# Antibody Fv variants against ORF116 of Acidianus filamentous virus 1

The target is the uncharacterized protein ORF116 from Acidianus filamentous virus 1.

Target sequence: MGSYLLNGFSPAMLASGHSVVFFNQIPDVMLCGALTSDELVNAIGHKSTINLINRICQTNLKENRIQVMLQDGDEAFIVVVTERLEEGKVLSDEEITKMFEDGKIKIYYARVHSVV

Starting Fv, with heavy chain (HC) and light chain (LC) each numbered sequentially: VH: QVQLVQSGAEVKKPGASVKVSCKASGYTKKSDIINWVRQAPGQGLEWMGWIRPAKDKTDYAQKVQGRVTMTADTSTSTAYMDLRSLRSDDTAVYYCARVPSLGIPNAMTVWGQGTTVTVSS VL: DIVMTQTPLSLSVTPGQPASISCKSSQSLLESDGNFLFYWYLQKPGQPPQLLIYEVFFRFSGVPDRFSGSGSGTDFTLKISRVEAEDVGIYYCMQLLGGTYTFGQGTKVEIK

Computed backbone of the complex, before any changes:
Amino acid sequence: MGSYLLNGFSPAMLASGHSVVFFNQIPDVMLCGALTSDELVNAIGHKSTINLINRICQTNLKENRIQVMLQDGDEAFIVVVTERLEEGKVLSDEEITKMFEDGKIKIYYARVHSVV
Amino acid sequence: QVQLVQSGAEVKKPGASVKVSCKASGYTKKSDIINWVRQAPGQGLEWMGWIRPAKDKTDYAQKVQGRVTMTADTSTSTAYMDLRSLRSDDTAVYYCARVPSLGIPNAMTVWGQGTTVTVSS
Amino acid sequence: DIVMTQTPLSLSVTPGQPASISCKSSQSLLESDGNFLFYWYLQKPGQPPQLLIYEVFFRFSGVPDRFSGSGSGTDFTLKISRVEAEDVGIYYCMQLLGGTYTFGQGTKVEIK
């Protein structure tokens, strides 16, 4: 089982031609918990998204632009940001809360299920 | 295989404190959450709080906020729940339960055997 | 505060017959950050609770396929297609919302 941190999802990431992917929107505490694991592979290459995650979860991630192929049984934590973030801006706790309330940050948990 | 082994039963007087231990035997990760859940005699399950040892981060249920402290010793794979200012309605079986950070996050997948705490005058 | 209400609180079932347990949340999970963070546990007599169903639908390892979960929003259901003697105990729903775990009050299942 591989575990990944992503900033987007595409069917091209699926290794199998037949997949069922279950998505569930999750709270930030679940993402922050996953980030404490040394088994989670960061695949986010966007610096602004990494800076945002580091602010939310008090982490020290670096951008890591790699291609991911999700196998059956793999999981992903997917951080979707729909608003352009000014480079270098440090958001306050209130600004981050507002972005979540407005749906401008959404976090998904995805699991790839085997189709037998 | 992970197992959670808890300390033995305790009998306390009102106003005292109790500290229950929960030791993981077998494979565990410090990124996993340990929850504490209690069950009064003939009653349902009541969540008390959790600790994530990797970050020494806790969150407590409002009903016990201010009376409970949850700690962990990662070198011994042991979590502790310290409940102070005991009252008779704190009489319960106290369970620890493990939540993995990956795989099936947020689910209490492994439970300790329970520790009976009796508070009587 | 979130309240999880289970119905019925007690259920007496003839062996081999189906059973259904409802759990209703006072807040919709779809209106929160925690969609489908909903779970079922079984506490057999004299044992700690054990996980049955995670994320509304999925059976935990070793759980027989006669158990199934469904629901969304505020309304969730656990079904047992054919109750067996080993299924007796107290069933609890649980949800996680805002970092807080909340259990239902329990449904006791007995064999007639």

Every structure and binding outcome here comes from prediction, and none has been measured.

## The CDR loops around the target's helix

The first mutant, HC R52L in CDR-H2, is predicted to be helpful. The arginine lies against target G33 and T36, while the leucine settles onto V29, C32 and G33 of the same helix. That patch is largely nonpolar, so it probably suits a compact hydrophobic side chain better than a long charged one. Nearby, HC I33 gains contact with target V29 and M30, although LC E55 loses its salt bridge to target R111. The mutation is kept.

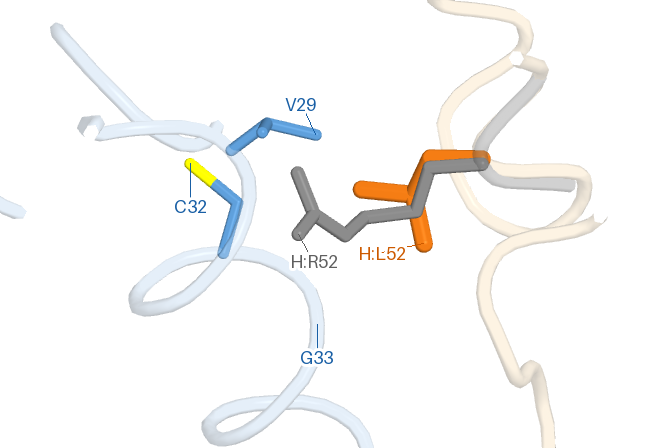
HC R52L beside target V29, C32 and G33, with the old side chain in gray (overlaid on the new pose), the new one in orange and target residues in blue. Only one of the repeated predictions is pictured each time, with dashes for its possible hydrogen bonds; the text counts only contacts that most of the models share.

Adding HC N106G and LC N35S also helps in the prediction, and both carry forward. In CDR-H3, glycine gives up most of the asparagine's contact with target M30. In CDR-L1, serine rests against target Q25 and I26, where asparagine has no steady partner. Smaller residues may let the loops seat more comfortably, but neither mutation is tested alone.

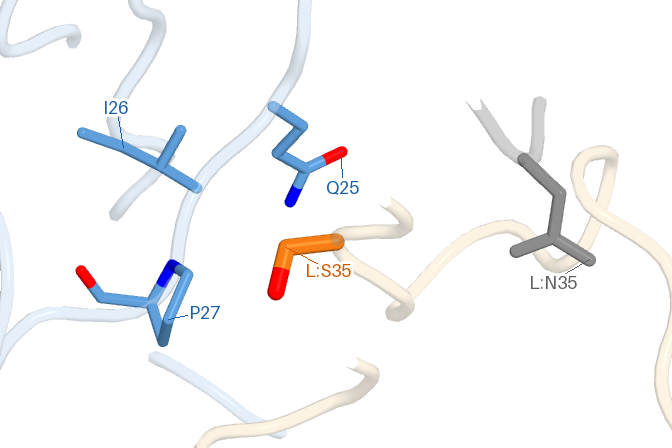
LC N35S near target Q25, I26 and P27, with the old binder overlaid on the new pose.

HC K55H/L102K is predicted to be harmless, with no gain, so it is left out. In CDR-H2, histidine stays on target T36 and hydrogen bonds to the backbone of target C57 instead of Q58. HC L102, in CDR-H3, sits among target S3, A34, S37 and F77. Lysine there keeps the F77 contact, hydrogen bonds to S3, reaches L40 and forms a salt bridge with E39. Those polar bonds may only repay the cost of taking a charge out of water.

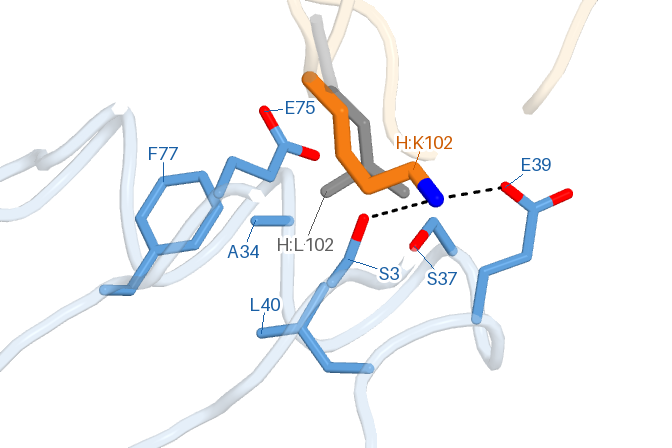
HC L102K among target S3, A34, S37, E39, L40, E75 and F77.

One residue earlier in CDR-H3, HC S101T comes out as neutral in the model and is not kept. Serine and threonine both lie against target G33, so the extra methyl group seems to fit without finding a new partner.

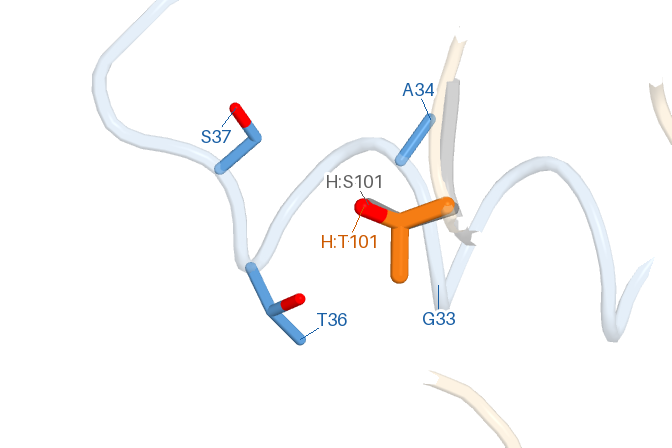
HC S101T next to target G33, A34, T36 and S37.

## CDR-L1, CDR-H1 and their neighbors

For LC S32Y in CDR-L1, the prediction is no real change, and serine stays. The serine has no steady target contact, and the tyrosine only grazes target Q25. An aromatic ring presumably adds little without a surface to lie on.

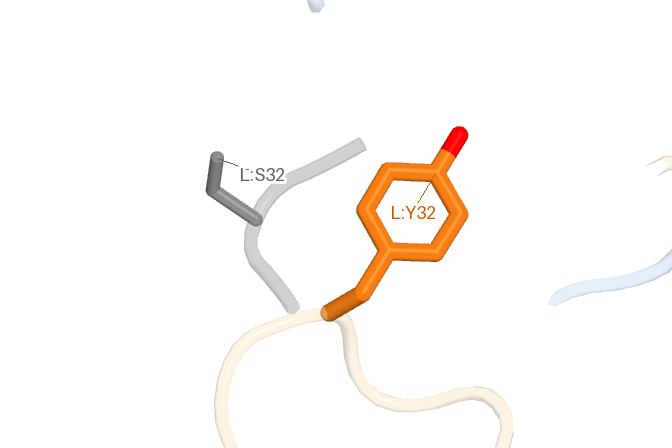
LC S32Y, with no target residue near enough to be drawn.

HC K29F/S31N with LC F36R is predicted to be harmless but no better, and the set is not adopted. In CDR-H1, phenylalanine drops the lysine's salt bridge to target E39, while asparagine adds hydrogen bonds to target T36, which serine simply rests against. In CDR-L1, the phenylalanine only brushes target N24 and Q25, whereas arginine lies on target F22 and bonds to N24 through its backbone. Gains and losses may cancel, since HC G103 also loses its hydrogen bond to target Y109.

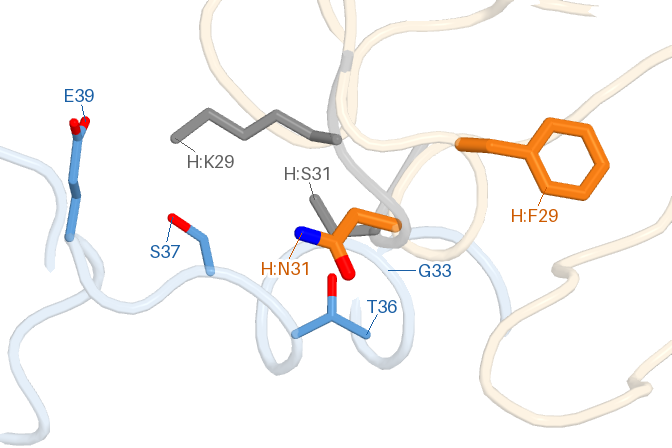
HC K29F/S31N with target G33, T36, S37 and E39.

Combining HC K55L/G106L with LC F57S is predicted to be harmful, so the best design so far stands. HC L55 touches target C32 and T36 but cannot make the lysine's hydrogen bond to the Q58 backbone. HC L106 puts bulk back against target M30. In CDR-L2, serine removes the ring that lies on target F22, and LC E55 loses its contacts with target F22 and N24. Lost aromatic packing is a plausible cause, as is crowding at HC 106, but this mutant cannot separate the three mutations.

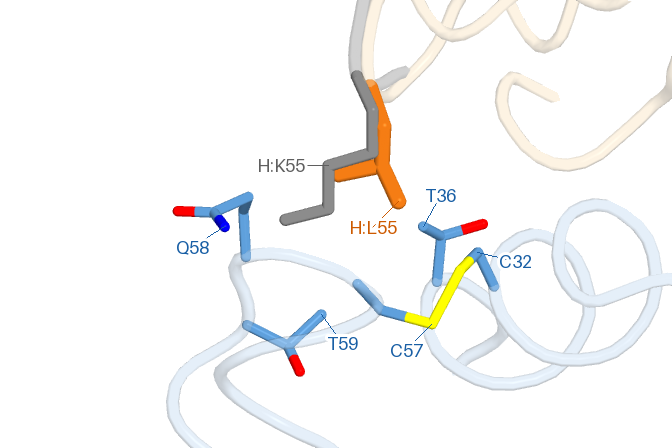
HC K55L with target C32, T36, C57, Q58 and T59.

## CDR-L3 and CDR-H3

LC G99W, in CDR-L3, is harmful in the prediction and is dropped. Glycine just skims target P27, while tryptophan reaches target D28 and V29. Elsewhere, HC L52 loses target C32 and LC E55 loses its hydrogen bond to target N24. The large ring may nudge the Fv out of position, or the loop may need glycine's flexibility. Either way, new local contacts do not guarantee a better design.

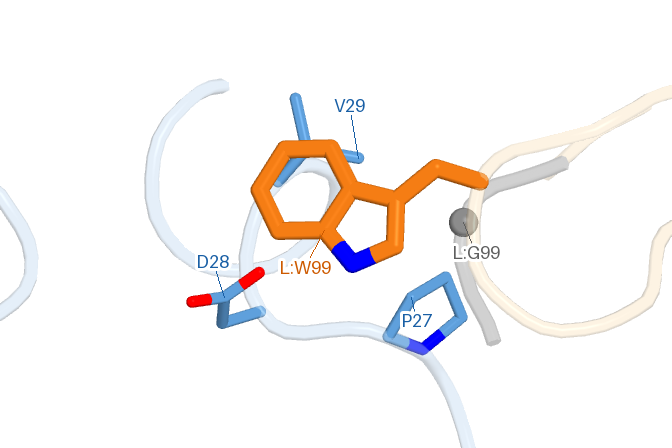
LC G99W beside target P27, D28 and V29.

The mutant carrying HC G103Q/P105M and LC L37W is predicted to be very harmful and is discarded. HC G103 uses its backbone to hydrogen bond with target E75, Y109 and R111, all on strands. Glutamine keeps only the E75 backbone bond, though its side chain finds target M1, G2, S3, E75 and R111. Methionine retains the proline's contacts with target M30 and Y109 and adds F77. In CDR-L1, tryptophan stays on target N24 but trades M30 for I26 and Y109.

Meanwhile, HC W50 and L52 lose contacts with the target helix at V29, C32 and G33. A likely reading is that glycine and proline shape CDR-H3 for a close fit, and that three larger residues disturb the seating of the Fv. No single mutation can be blamed.

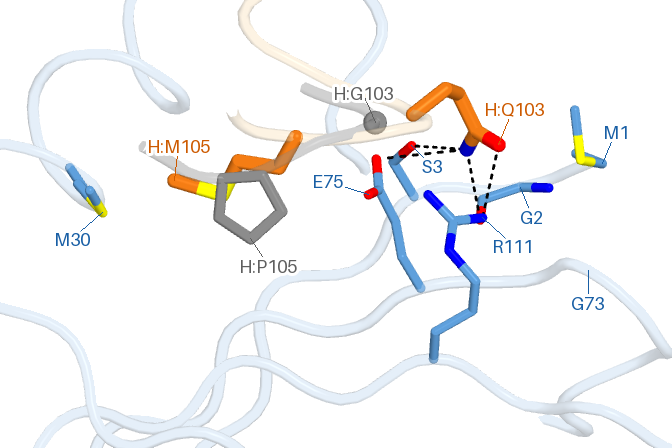
HC G103Q/P105M among target M1, G2, S3, M30, G73, E75 and R111.

Shortening a CDR-H3 side chain with HC L102V is predicted to be harmless, and with nothing gained, leucine remains. Valine lets go of target S3 and S37 but holds A34 and F77. Leucine, lysine and valine all reach target F77, which may be why each is tolerated.

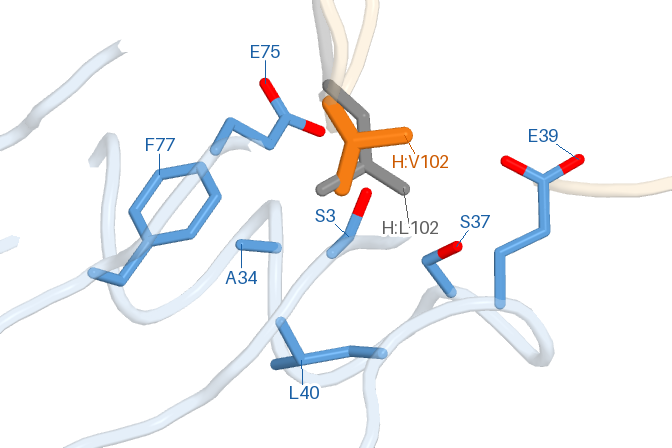
HC L102V with target S3, A34, S37, E39, L40, E75 and F77.

## Around target T36 and P27

HC S31N/I33F together with LC G98D is predicted to be helpful, and this becomes the best design so far. In CDR-H1, isoleucine barely reaches target V29, whereas phenylalanine covers V29 and G33. Asparagine extends the serine's contact with target T36 to S37. In CDR-L3, aspartate only skims target P27, as glycine does. A glycine leaves a flat spot on a helix, so the ring over target G33 is an appealing explanation, but the credit belongs to the set.

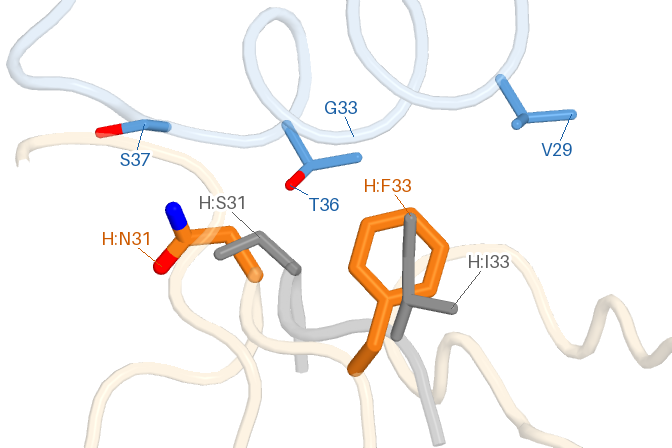
HC S31N/I33F against target V29, G33, T36 and S37.

The model rates HC N31S/K55L plus LC F36R as neutral, and none is kept. Serine touches target T36 and S37 just as asparagine does. Leucine exchanges the lysine's bonds to the backbone of target C57 and Q58 for contact with C32. Arginine loses the phenylalanine's hold on target F22 and its backbone bond to N24, while LC D33 and S35 gain contacts around target Q25. Since HC K55L is tolerated here, the earlier harmful mutant containing it more likely suffers from HC G106L or LC F57S.

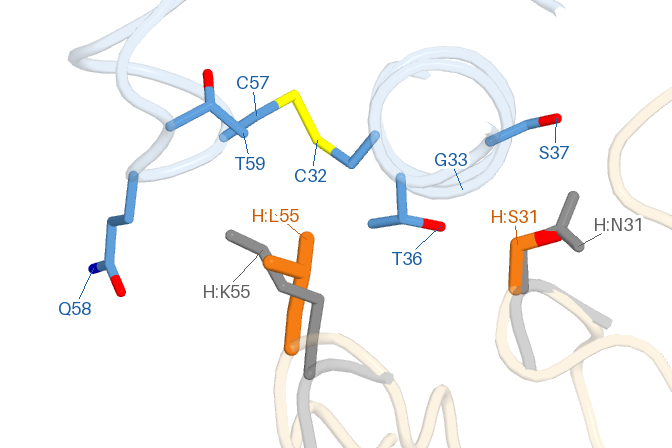
HC N31S/K55L with target C32, G33, T36, S37, C57, Q58 and T59.

HC K29H/K55M/S101I is likewise predicted to be harmless, without earning a place. Histidine gives up the salt bridge to target E39. Methionine lies on target C32 and T36 without the lysine's hydrogen bonds, and isoleucine adds target S37 to the serine's G33 contact. Trading polar bonds for nonpolar contact appears to be about even along this side of the helix.

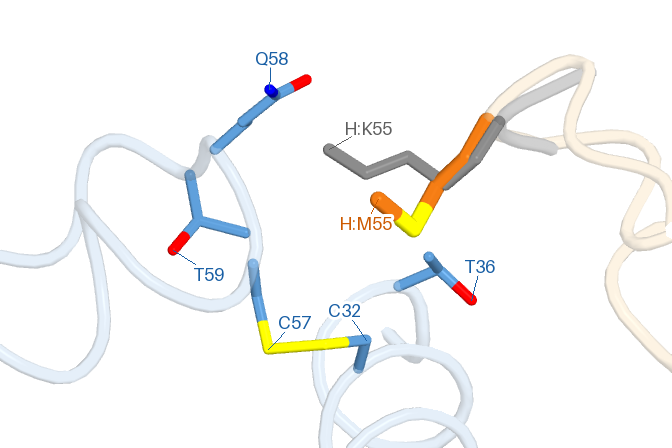
HC K55M near target C32, T36, C57, Q58 and T59.

With LC Y54Q/D98I, predicted binding is essentially unchanged, and the pair is set aside. The framework tyrosine only grazes target R111, and glutamine has no steady contact. Isoleucine is as marginal at target P27 as aspartate, which suggests that the charge at LC 98 is not essential.

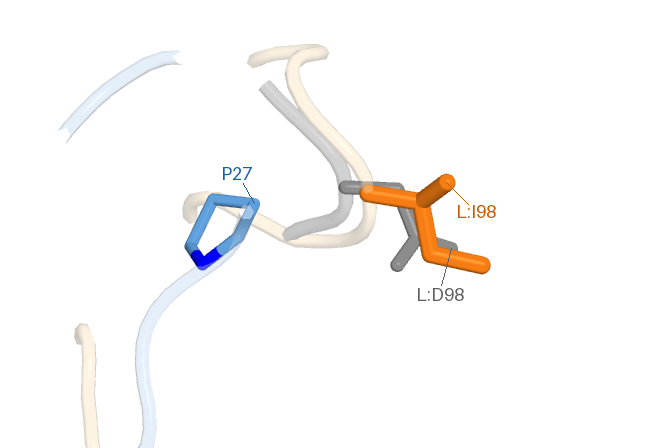
LC D98I beside target P27.

## The edges formed by CDR-H1 and CDR-L1

On its own, HC K29F is predicted to be helpful, and it is carried forward. The lysine's salt bridge to target E39 disappears, and phenylalanine makes no steady target contact. HC N31 gains a backbone hydrogen bond to target T36 and loses its touch on S37. These contacts do not really explain the gain. The ring might help shape CDR-H1, but any such benefit seems to depend on context, since the earlier combination containing it is neutral.

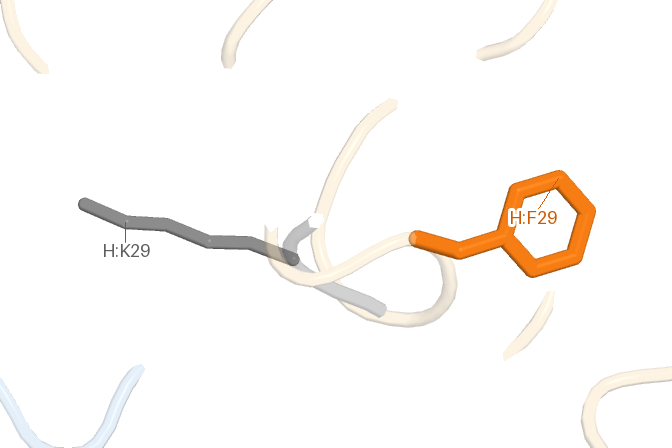
HC K29F, with the old binder overlaid on the new pose and no target residue close enough to draw.

HC N31T with LC G34S/F36R is harmless by prediction, but offers no advantage and is not retained. Threonine keeps the backbone bond to target T36 and touches S37, losing the asparagine's side-chain bond. In CDR-L1, serine still bonds to target Q25 through its backbone, as glycine does. Arginine again lets go of target F22, while LC S35 gains contacts with target I26 and P27 that may compensate.

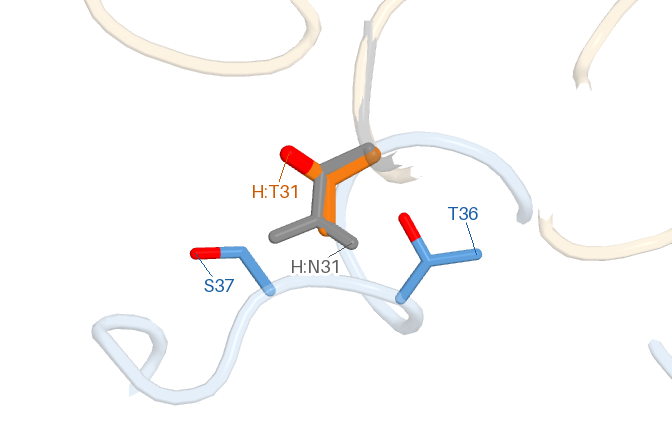
HC N31T next to target T36 and S37.

The single mutation LC F36N makes no appreciable difference to the prediction, so phenylalanine stays. Asparagine loses the contact with target F22 and the backbone bond to N24, and only brushes N24 and Q25. LC S32 and D33 pick up contacts around target F100 and E101, suggesting that CDR-L1 has more than one workable arrangement.

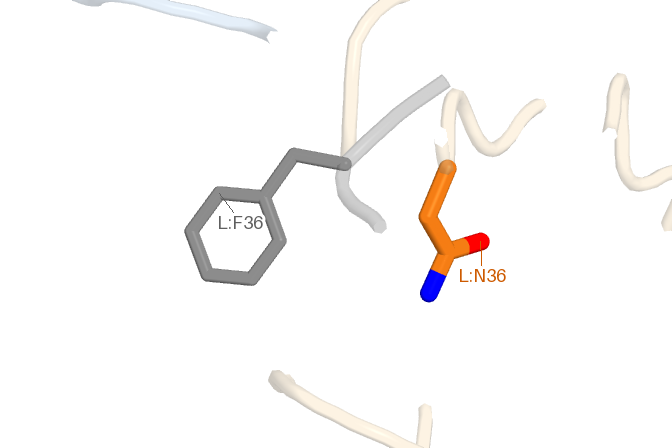
LC F36N, with the old binder overlaid on the new pose and no target residue within drawing distance.

Pairing HC N31S with LC S32Q is predicted to be harmless, and the best design so far is unchanged. Like asparagine, serine hydrogen bonds to target T36. Glutamine turns a glancing contact with target Q25 into a backbone hydrogen bond, but LC F36 loses target F22 and N24. CDR-L1 again seems to swap one set of contacts for another of similar worth.

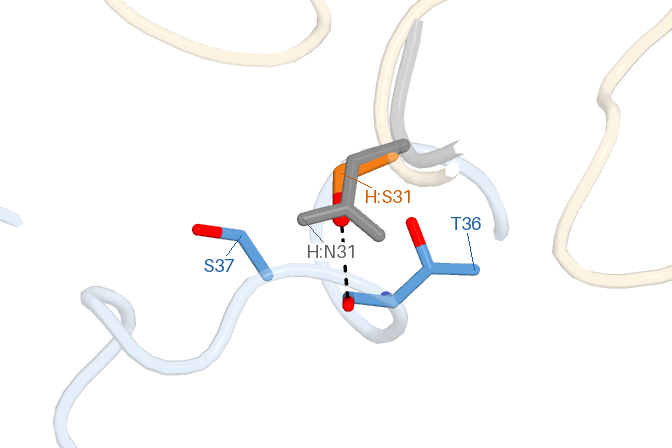
HC N31S alongside target T36 and S37.

## The whole interface

The best design overall carries HC K29F/S31N/I33F/R52L/N106G and LC N35S/G98D. It is predicted to bind far better than the starting Fv, and its interface is modelled with confidence.

Final sequence: VH: QVQLVQSGAEVKKPGASVKVSCKASGYTFKNDFINWVRQAPGQGLEWMGWILPAKDKTDYAQKVQGRVTMTADTSTSTAYMDLRSLRSDDTAVYYCARVPSLGIPGAMTVWGQGTTVTVSS VL: DIVMTQTPLSLSVTPGQPASISCKSSQSLLESDGSFLFYWYLQKPGQPPQLLIYEVFFRFSGVPDRFSGSGSGTDFTLKISRVEAEDVGIYYCMQLLDGTYTFGQGTKVEIK

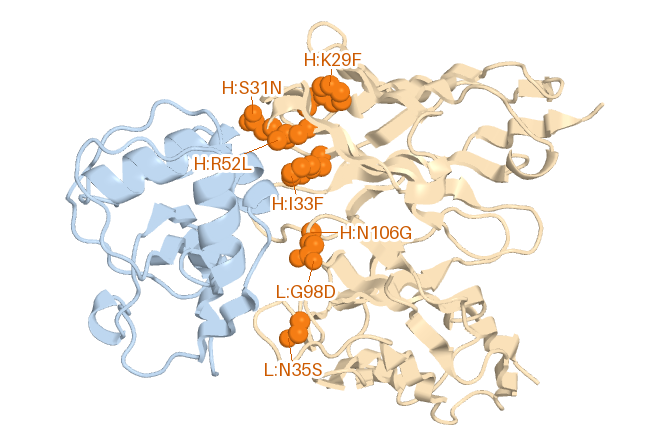
The final complex, with the target in pale blue, the Fv in pale orange and side chains that differ from the start as orange spheres.

The predictions favor hydrophobic cover over target V29 and G33, supplied by HC F33, W50 and L52, with leucine preferred to arginine at HC 52. In CDR-H3, they favor a side chain at HC 102 that reaches target F77, a glycine at HC 103 whose backbone bonds to target E75, Y109 and R111, and a proline at HC 105 against target M30 and Y109. Small residues at HC 106 and LC 35 are favored as a pair. On the target's strands, the preferred design sets the rings of LC F57 and F58 on F22 and pairs LC E55 with R111.

The edges are more permissive. Asparagine, serine or threonine at HC 31 can each meet target T36, and HC 55 and LC 36 accept varied chemistry. At HC 29, phenylalanine is favored over lysine even at the cost of a salt bridge.

The predictions argue against tryptophan at LC 99, against enlarging HC 103, HC 105 and LC 37 together, and against the combination that adds bulk at HC 106 while removing the ring at LC 57. Every harmful mutant replaces a glycine in CDR-H3 or CDR-L3 with something much larger, so the favored pattern keeps HC 103, HC 106 and LC 99 small and places its hydrophobic bulk on the exposed face of the target's helix.